The starting design is a helical miniprotein of 73 residues, modelled against a bacterial thiol peroxidase. All structures and binding outcomes here are computed predictions, with no assay behind them.

Target: MSQSGVITFKGNPMTLAGSDLSIGQAAPDFKLTYAHEGLQTLTLADLKGKPSILSIVPSLDTPTCATQTKTFNEQLGKLGDKINAVTVSRDLPFAQARFCGAENVSMRTASDYQTHEFGEAYGVEIEELKLLSRVVILLDSDGKVVYKQIVPEVTQEPDYDKALQALTDLVG

Starting binder: GAFEELLERYYRQFREQAREELGIEDEDELEELMEAVFSVIAFELLLEDDEEDLAEWQARFLRWAEEWRELRQ

Backbone model:
Amino acid sequence: MSQSGVITFKGNPMTLAGSDLSIGQAAPDFKLTYAHEGLQTLTLADLKGKPSILSIVPSLDTPTCATQTKTFNEQLGKLGDKINAVTVSRDLPFAQARFCGAENVSMRTASDYQTHEFGEAYGVEIEELKLLSRVVILLDSDGKVVYKQIVPEVTQEPDYDKALQALTDLVG
Amino acid sequence: GAFEELLERYYRQFREQAREELGIEDEDELEELMEAVFSVIAFELLLEDDEEDLAEWQARFLRWAEEWRELRQ
């Protein structure tokens, strides 16, 4: 299954893998890897119990991805332990950790580098690039999808105001 | 089109670099490496003007390939 006509990269049409993730559905399971005193696994179950924002980017070491991550890091820090905030990419976990250290980012990062199952299940893998597209997803405390923003041109920033407003509404 | 041809060219170049510089002879290991590491490097290369920095991208690719091998252990 694939999704055509949804995104471009530098104006070139691209294809997303999988199916469109529906608002209201239970979020698919996943296993993502992150570096914290060795390699650790992040799963959907680890996110349940609080609202979550998934900031999905192609690669942290690019200017737009860095800006998205730092913008969310600043804005979401104000919510503290009320939410889970996670940047998801296919960078290796060590590369994510170096980015966070270099950029003073405390927001969690997690990687789909190993199995690519997150990108397929969430319908956010760019098939031609084998990277995740630029997407913001909100999950409620039960792990239900309540917001999704797919950025149409991968090189452009998301609409932060819409995502942050949706998160504020979700948190209450 | 021209974009896909460029991507295929970089794929072949970095794949051969991994084989030659890292001594990876197992084709399944090489394919797994490329699925894990190539896309990130290629994405950054395609965002930039690629005329002047290929050697820097090759060095970054090897660094990440070595880290990927450590993660497999």

The binder's Phe3, on helix 1, and Phe43, Leu46 and Leu47, on helix 2, gather around target Phe9. On helix 3, Trp68 and Leu71 cover target Leu92 and Tyr113, while Glu67 forms a salt bridge with target Arg98.

## Step 1: position 44

Problem: Does Glu44 to Arg give the target a stronger partner than the starting design?

Solution: Yes, a stronger one is predicted, and Arg44 is kept. On helix 2, glutamate hydrogen-bonds to target Ser59 but sits near the negative Asp61. Arginine forms a salt bridge with Asp61 and bonds to its backbone, probably turning repulsion into attraction.

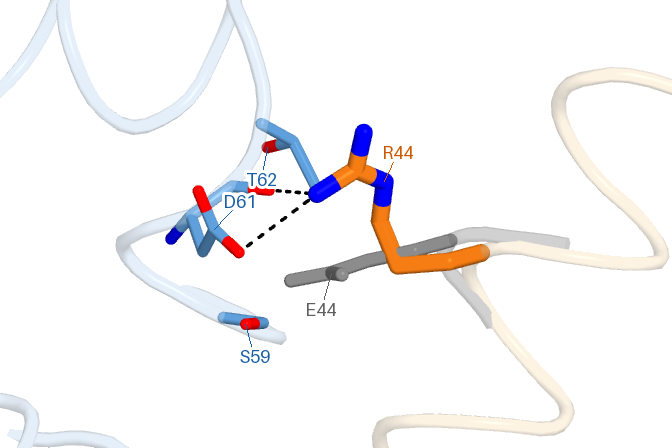
Glu44 to Arg, with the old side chain gray, the new one orange, and target Ser59, Asp61 and Thr62 blue. The close-ups each come from a single predicted structure, whose polar contacts are dashed; the text follows the consensus of the predictions, so the two can differ.

## Step 2: position 39

Problem: Is the interaction likely to be reinforced by Ser39 to Pro?

Solution: Yes, likely reinforced, so Pro39 stays. This helix 2 position loses its hydrogen bond to target Leu129's backbone but still rests against Lys130 and Leu131. The contacts do not explain the gain, though proline's rigidity may help.

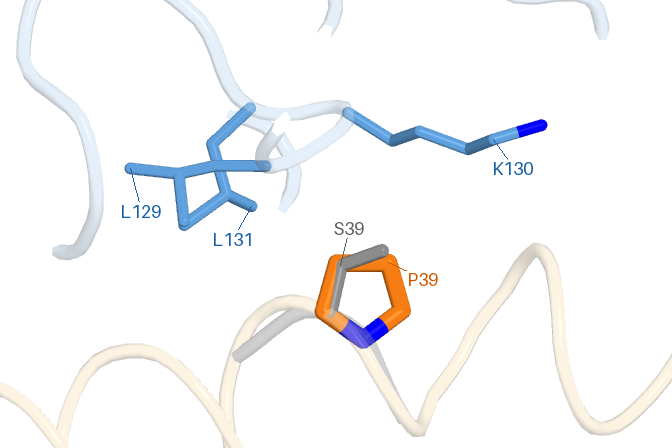
Ser39 to Pro beside target Leu129, Lys130 and Leu131.

## Step 3: position 67

Problem: How would binding shift with Glu67 to Trp?

Solution: It would likely weaken, so Glu67 stays. Tryptophan spreads over target Leu92, Pro93 and Phe94, but the Arg98 salt bridge disappears and binder Leu71 leaves Phe94. The added surface apparently cannot repay those losses.

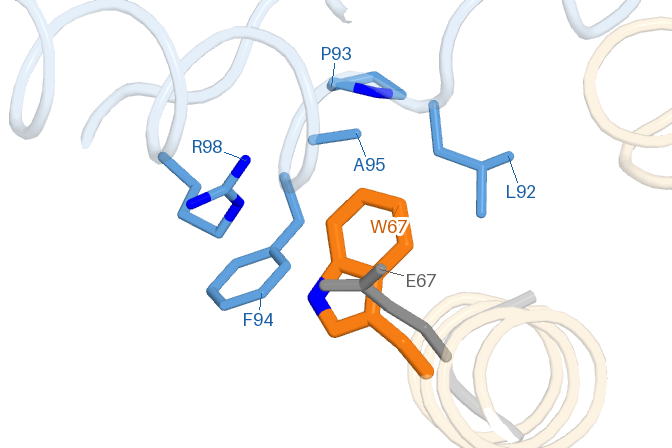
Glu67 to Trp near target Leu92, Pro93, Phe94 and Arg98.

## Step 4: position 67

Problem: Does Glu67 to Phe make a stronger partner than the running best?

Solution: No, a much weaker one is predicted. Phenylalanine keeps contact with target Phe94 but has no charge to pair with Arg98, the likely cost.

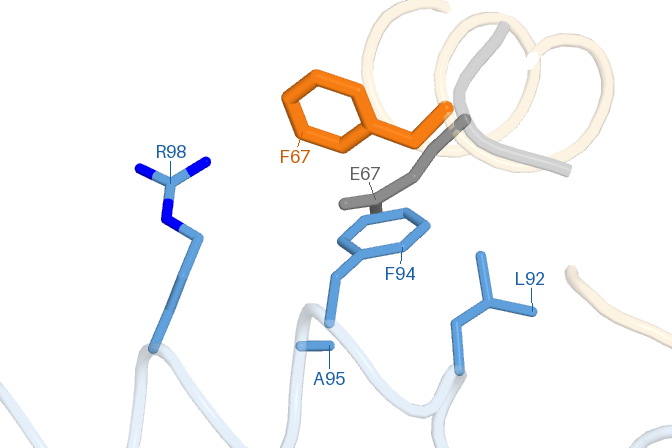
Glu67 to Phe near target Phe94 and Arg98.

## Step 5: position 46

Problem: Is Leu46 to Tyr likely to reinforce the interaction?

Solution: No, it likely undermines it. On helix 2, tyrosine keeps target Phe9 and reaches Leu129. However, binder Phe3 loses target Phe9 and Met14, and binder Arg44 loses target Thr62, suggesting that the larger ring displaces its neighbours.

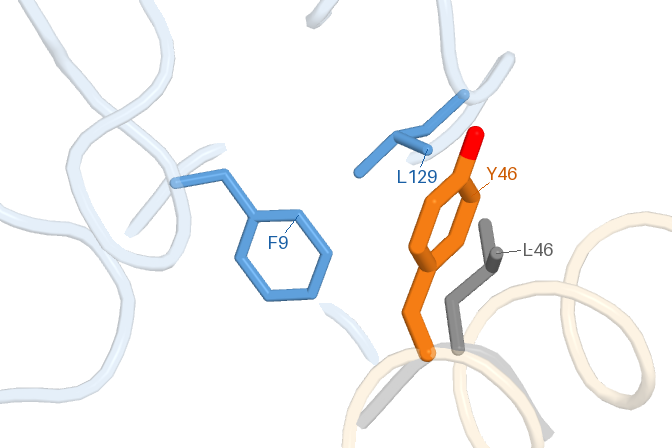
Leu46 to Tyr beside target Phe9 and Leu129.

## Step 6: position 49

Problem: How would binding respond to Asp49 to Glu?

Solution: It would probably not shift, and Asp49 remains. This loop aspartate only grazes target Lys10, and glutamate finds no lasting contact. Binder Glu67 slips off target Phe94, apparently at little cost.

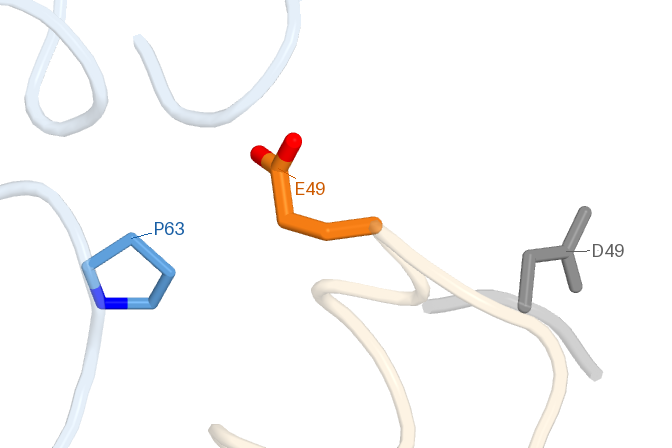
Asp49 to Glu near target Pro63, with the old binder laid onto the new pose.

## Step 7: positions 46, 67 and 71

Problem: Do Leu46 to Ile, Glu67 to His and Leu71 to Ile make a stronger partner?

Solution: No, a far weaker one is expected. Ile46 preserves leucine's contacts, but His67 lacks the bridge to target Arg98, and Ile71 loses target Phe94. The blame cannot be assigned to one substitution.

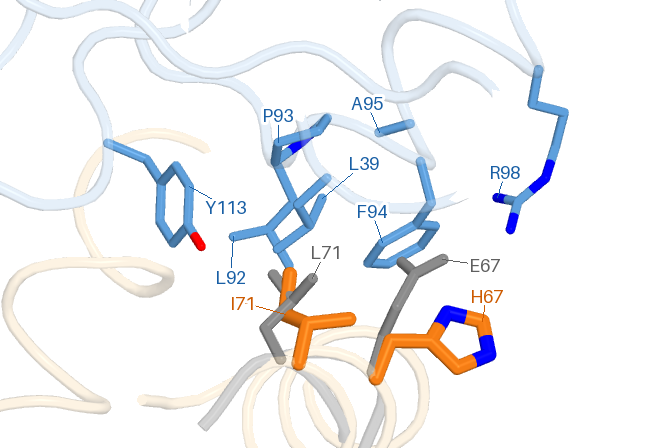
Leu71 to Ile and Glu67 to His near target Leu39, Phe94, Arg98 and Tyr113.

## Step 8: position 67

Problem: Is the interaction likely to be reinforced by Glu67 to Ile?

Solution: No, likely undermined severely. Isoleucine touches target Leu92 and Phe94 but gives up Arg98, while binder Leu71 loses target Phe94 and Tyr113. Both charge pairing and nearby packing seem to suffer.

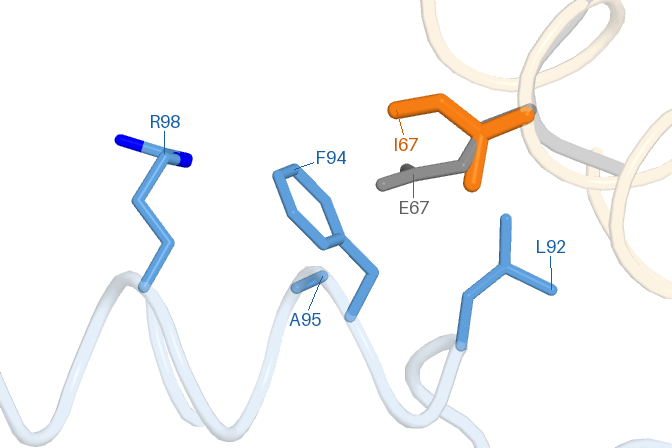
Glu67 to Ile near target Leu92, Phe94 and Arg98.

## Step 9: positions 46 and 47

Problem: How would binding shift with Leu46 to Met and Leu47 to Asp?

Solution: It would likely weaken sharply. Both backbones still bond to target Lys10, and Met46 holds target Phe9, but Asp47 abandons Phe9 and Thr62. A charge in this nonpolar cluster is the likelier cause, though it is not tested alone.

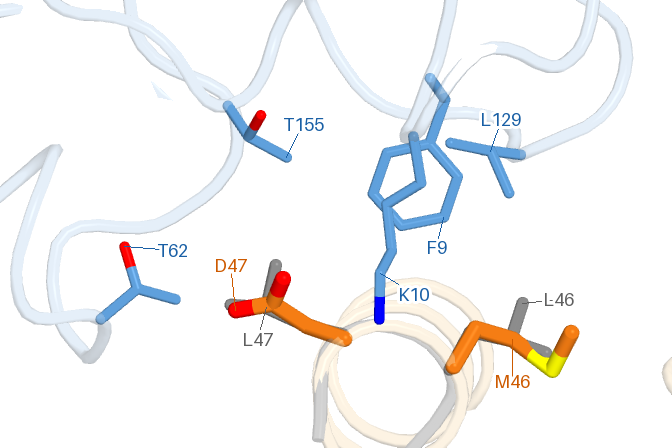
Leu47 to Asp and Leu46 to Met beside target Phe9, Lys10 and Thr62.

## Step 10: position 67

Problem: Does Glu67 to Met give the target a stronger partner?

Solution: No, a much weaker one is predicted. Methionine lies against target Leu92 and Phe94, but even this flexible chain seems unable to compensate for the lost Arg98 bridge.

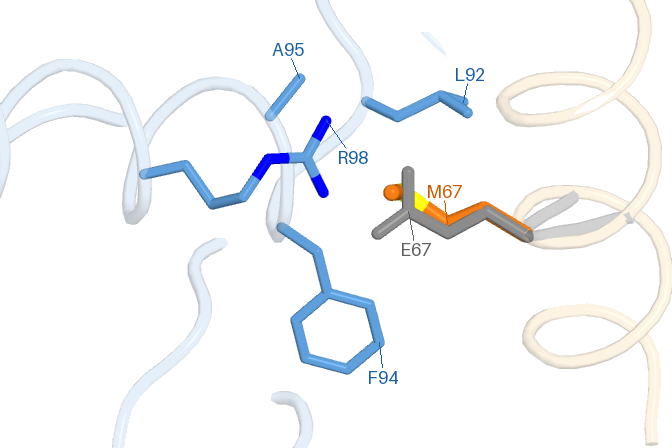
Glu67 to Met near target Leu92, Phe94 and Arg98.

## Step 11: positions 43 and 67

Problem: Are Phe43 to Leu and Glu67 to Trp likely to reinforce the interaction?

Solution: No, they likely undermine it badly. Leucine keeps target Phe9, Pro58, Thr62 and Leu131 but misses Val154, and tryptophan touches Arg98 without a salt bridge. Trp67 alone costs less, suggesting that the smaller Leu43 adds harm.

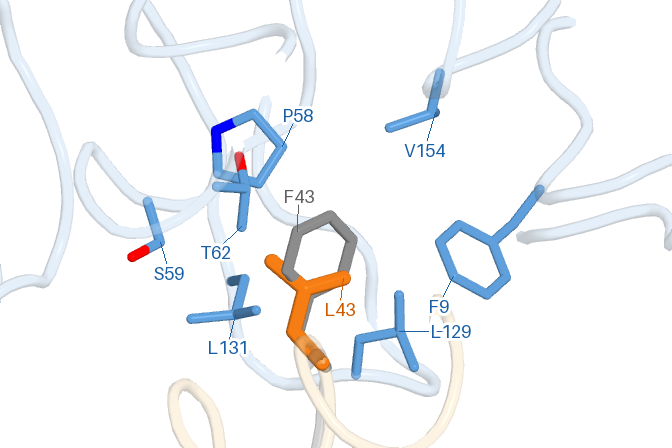
Phe43 to Leu among target Phe9, Pro58, Thr62, Leu131 and Val154.

## Step 12: position 67

Problem: How would binding shift if the binder took on Glu67 to Val?

Solution: It would likely weaken greatly. Valine meets target Leu92 and Phe94, and binder Trp64 gains target Ala95 and Arg98, yet the missing salt bridge appears to matter more.

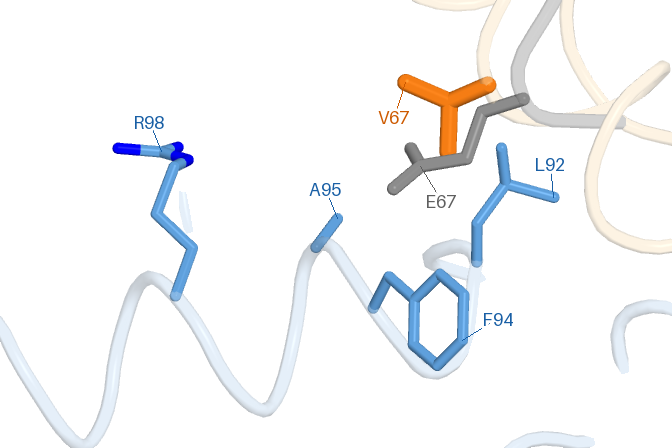
Glu67 to Val near target Leu92, Phe94, Ala95 and Arg98.

## Step 13: positions 37, 39 and 67

Problem: Do Val37 to Asn, Pro39 to Trp and Glu67 to Leu make a stronger partner?

Solution: No, a far weaker one is predicted. Beforehand, Val37 brushes target Leu92, Pro39 meets target Lys130 and Leu131, and Glu67 pairs with target Arg98. The variant cannot be placed reliably, so its contacts offer no explanation.

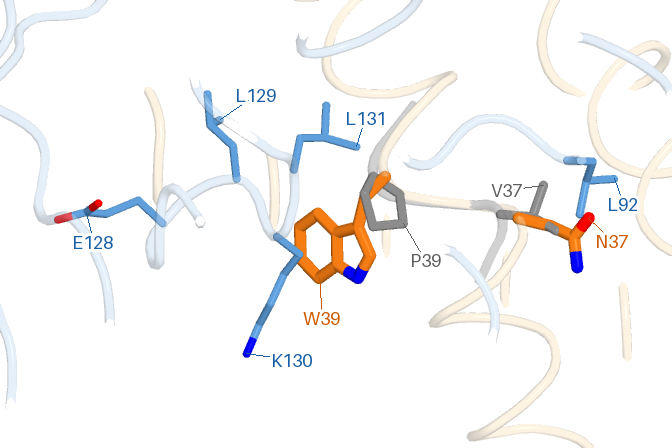
Pro39 to Trp and Val37 to Asn near target Leu92, Lys130 and Leu131.

## Step 14: positions 3 and 43

Problem: Is the interaction likely to be reinforced by Phe3 to Ser and Phe43 to Lys?

Solution: No, likely undermined severely, with no trustworthy placement on the target. Both original rings touch target Phe9, so polar replacements plausibly dismantle that nonpolar cluster. Their separate effects are unknown.

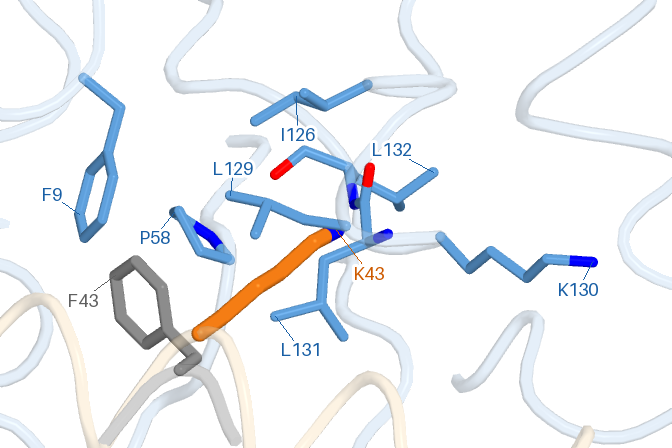
Phe43 to Lys near target Phe9, Pro58 and Leu131, with the variant laid onto the earlier pose.

## Step 15: positions 6, 63 and 70

Problem: How would binding shift with Leu6 to Asp, Arg63 to Glu and Glu70 to Arg?

Solution: It would probably strengthen, and all three are kept. None touches the target steadily before or after, so contacts do not explain it. Arg63 lies near target Arg98 in the starting design, and reversing its charge might ease repulsion, but that effect is not isolated.

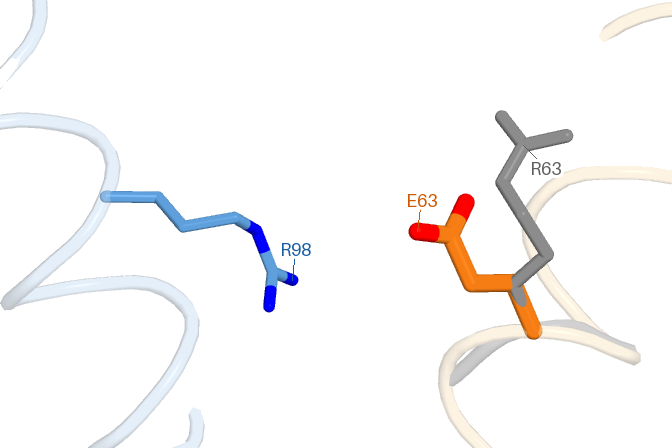
Arg63 to Glu with target Arg98.

## Step 16: position 46

Problem: Does Leu46 to Tyr make a stronger partner of the new running best?

Solution: No, a much weaker one is expected. Tyrosine retains target Phe9 and Lys10, but binder Arg44 again loses target Thr62, and binder Leu47 loses its backbone bond to Lys10. Extra bulk may again unsettle the neighbours.

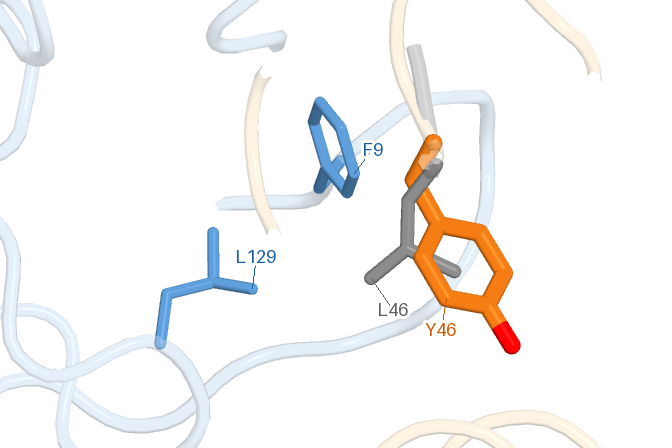
Leu46 to Tyr beside target Phe9 and Leu129.

## Step 17: position 7

Problem: Is Leu7 to Ser likely to reinforce the interaction?

Solution: No, it likely undermines it. Leucine, on helix 1, only skims target Glu128, and serine makes no stable contact. That small change explains little, although leucine may support the binder's own fold.

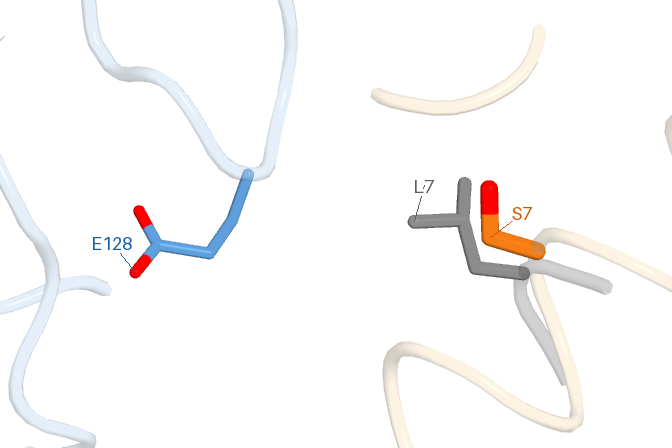
Leu7 to Ser near target Glu128.

## Step 18: positions 35 and 36

Problem: How would binding shift with Glu35 to Arg and Ala36 to Glu?

Solution: It would probably strengthen, and both are kept. The old helix 2 residues scarcely reach the target. Now Arg35 hydrogen-bonds to target Gln114's backbone, and Glu36 lies against target Tyr113 and Gln114. Binder Val37 also settles onto target Leu92, so the pair seems to broaden the interface.

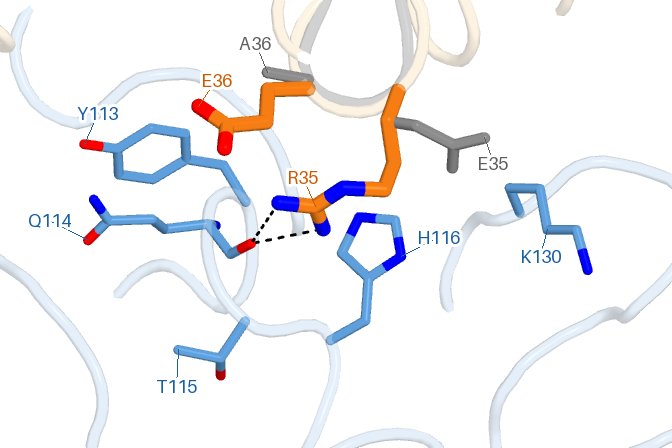
Ala36 to Glu and Glu35 to Arg near target Tyr113, Gln114, His116 and Lys130.

## What the target wants

The design from step 18 is the overall best, predicted to bind far better than the start, with a confidently modelled interface. It carries Asp6, Arg35, Glu36, Pro39, Arg44, Glu63 and Arg70.

Final binder: GAFEEDLERYYRQFREQAREELGIEDEDELEELMREVFPVIAFRLLLEDDEEDLAEWQARFLEWAEEWRRLRQ

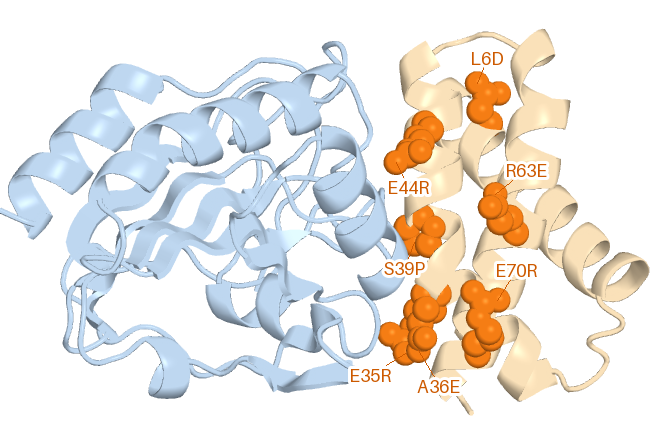
The final complex, with the target pale blue, the binder pale orange and side chains that differ from the start as orange spheres.

The predictions favor a nonpolar cluster of binder Phe3, Phe43, Leu46 and Leu47 around target Phe9, with Pro39 against target Lys130 and Leu131. Binder Val37, Trp68 and Leu71 cover a second nonpolar patch, which includes target Leu92, Phe94 and Tyr113.

Around these patches, they favor glutamate at 67 for target Arg98, the Arg35 and Glu36 pair beside target Gln114, and arginine at 44 beside target Asp61. In the final model, Arg44 keeps its bond to that residue's backbone, though not the salt bridge.

They argue against tyrosine at 46, serine at 7 and, on the evidence of combined substitutions, polar side chains in the cluster around target Phe9. Most consistently, they disfavor trading the charge of Glu67 for more nonpolar contact.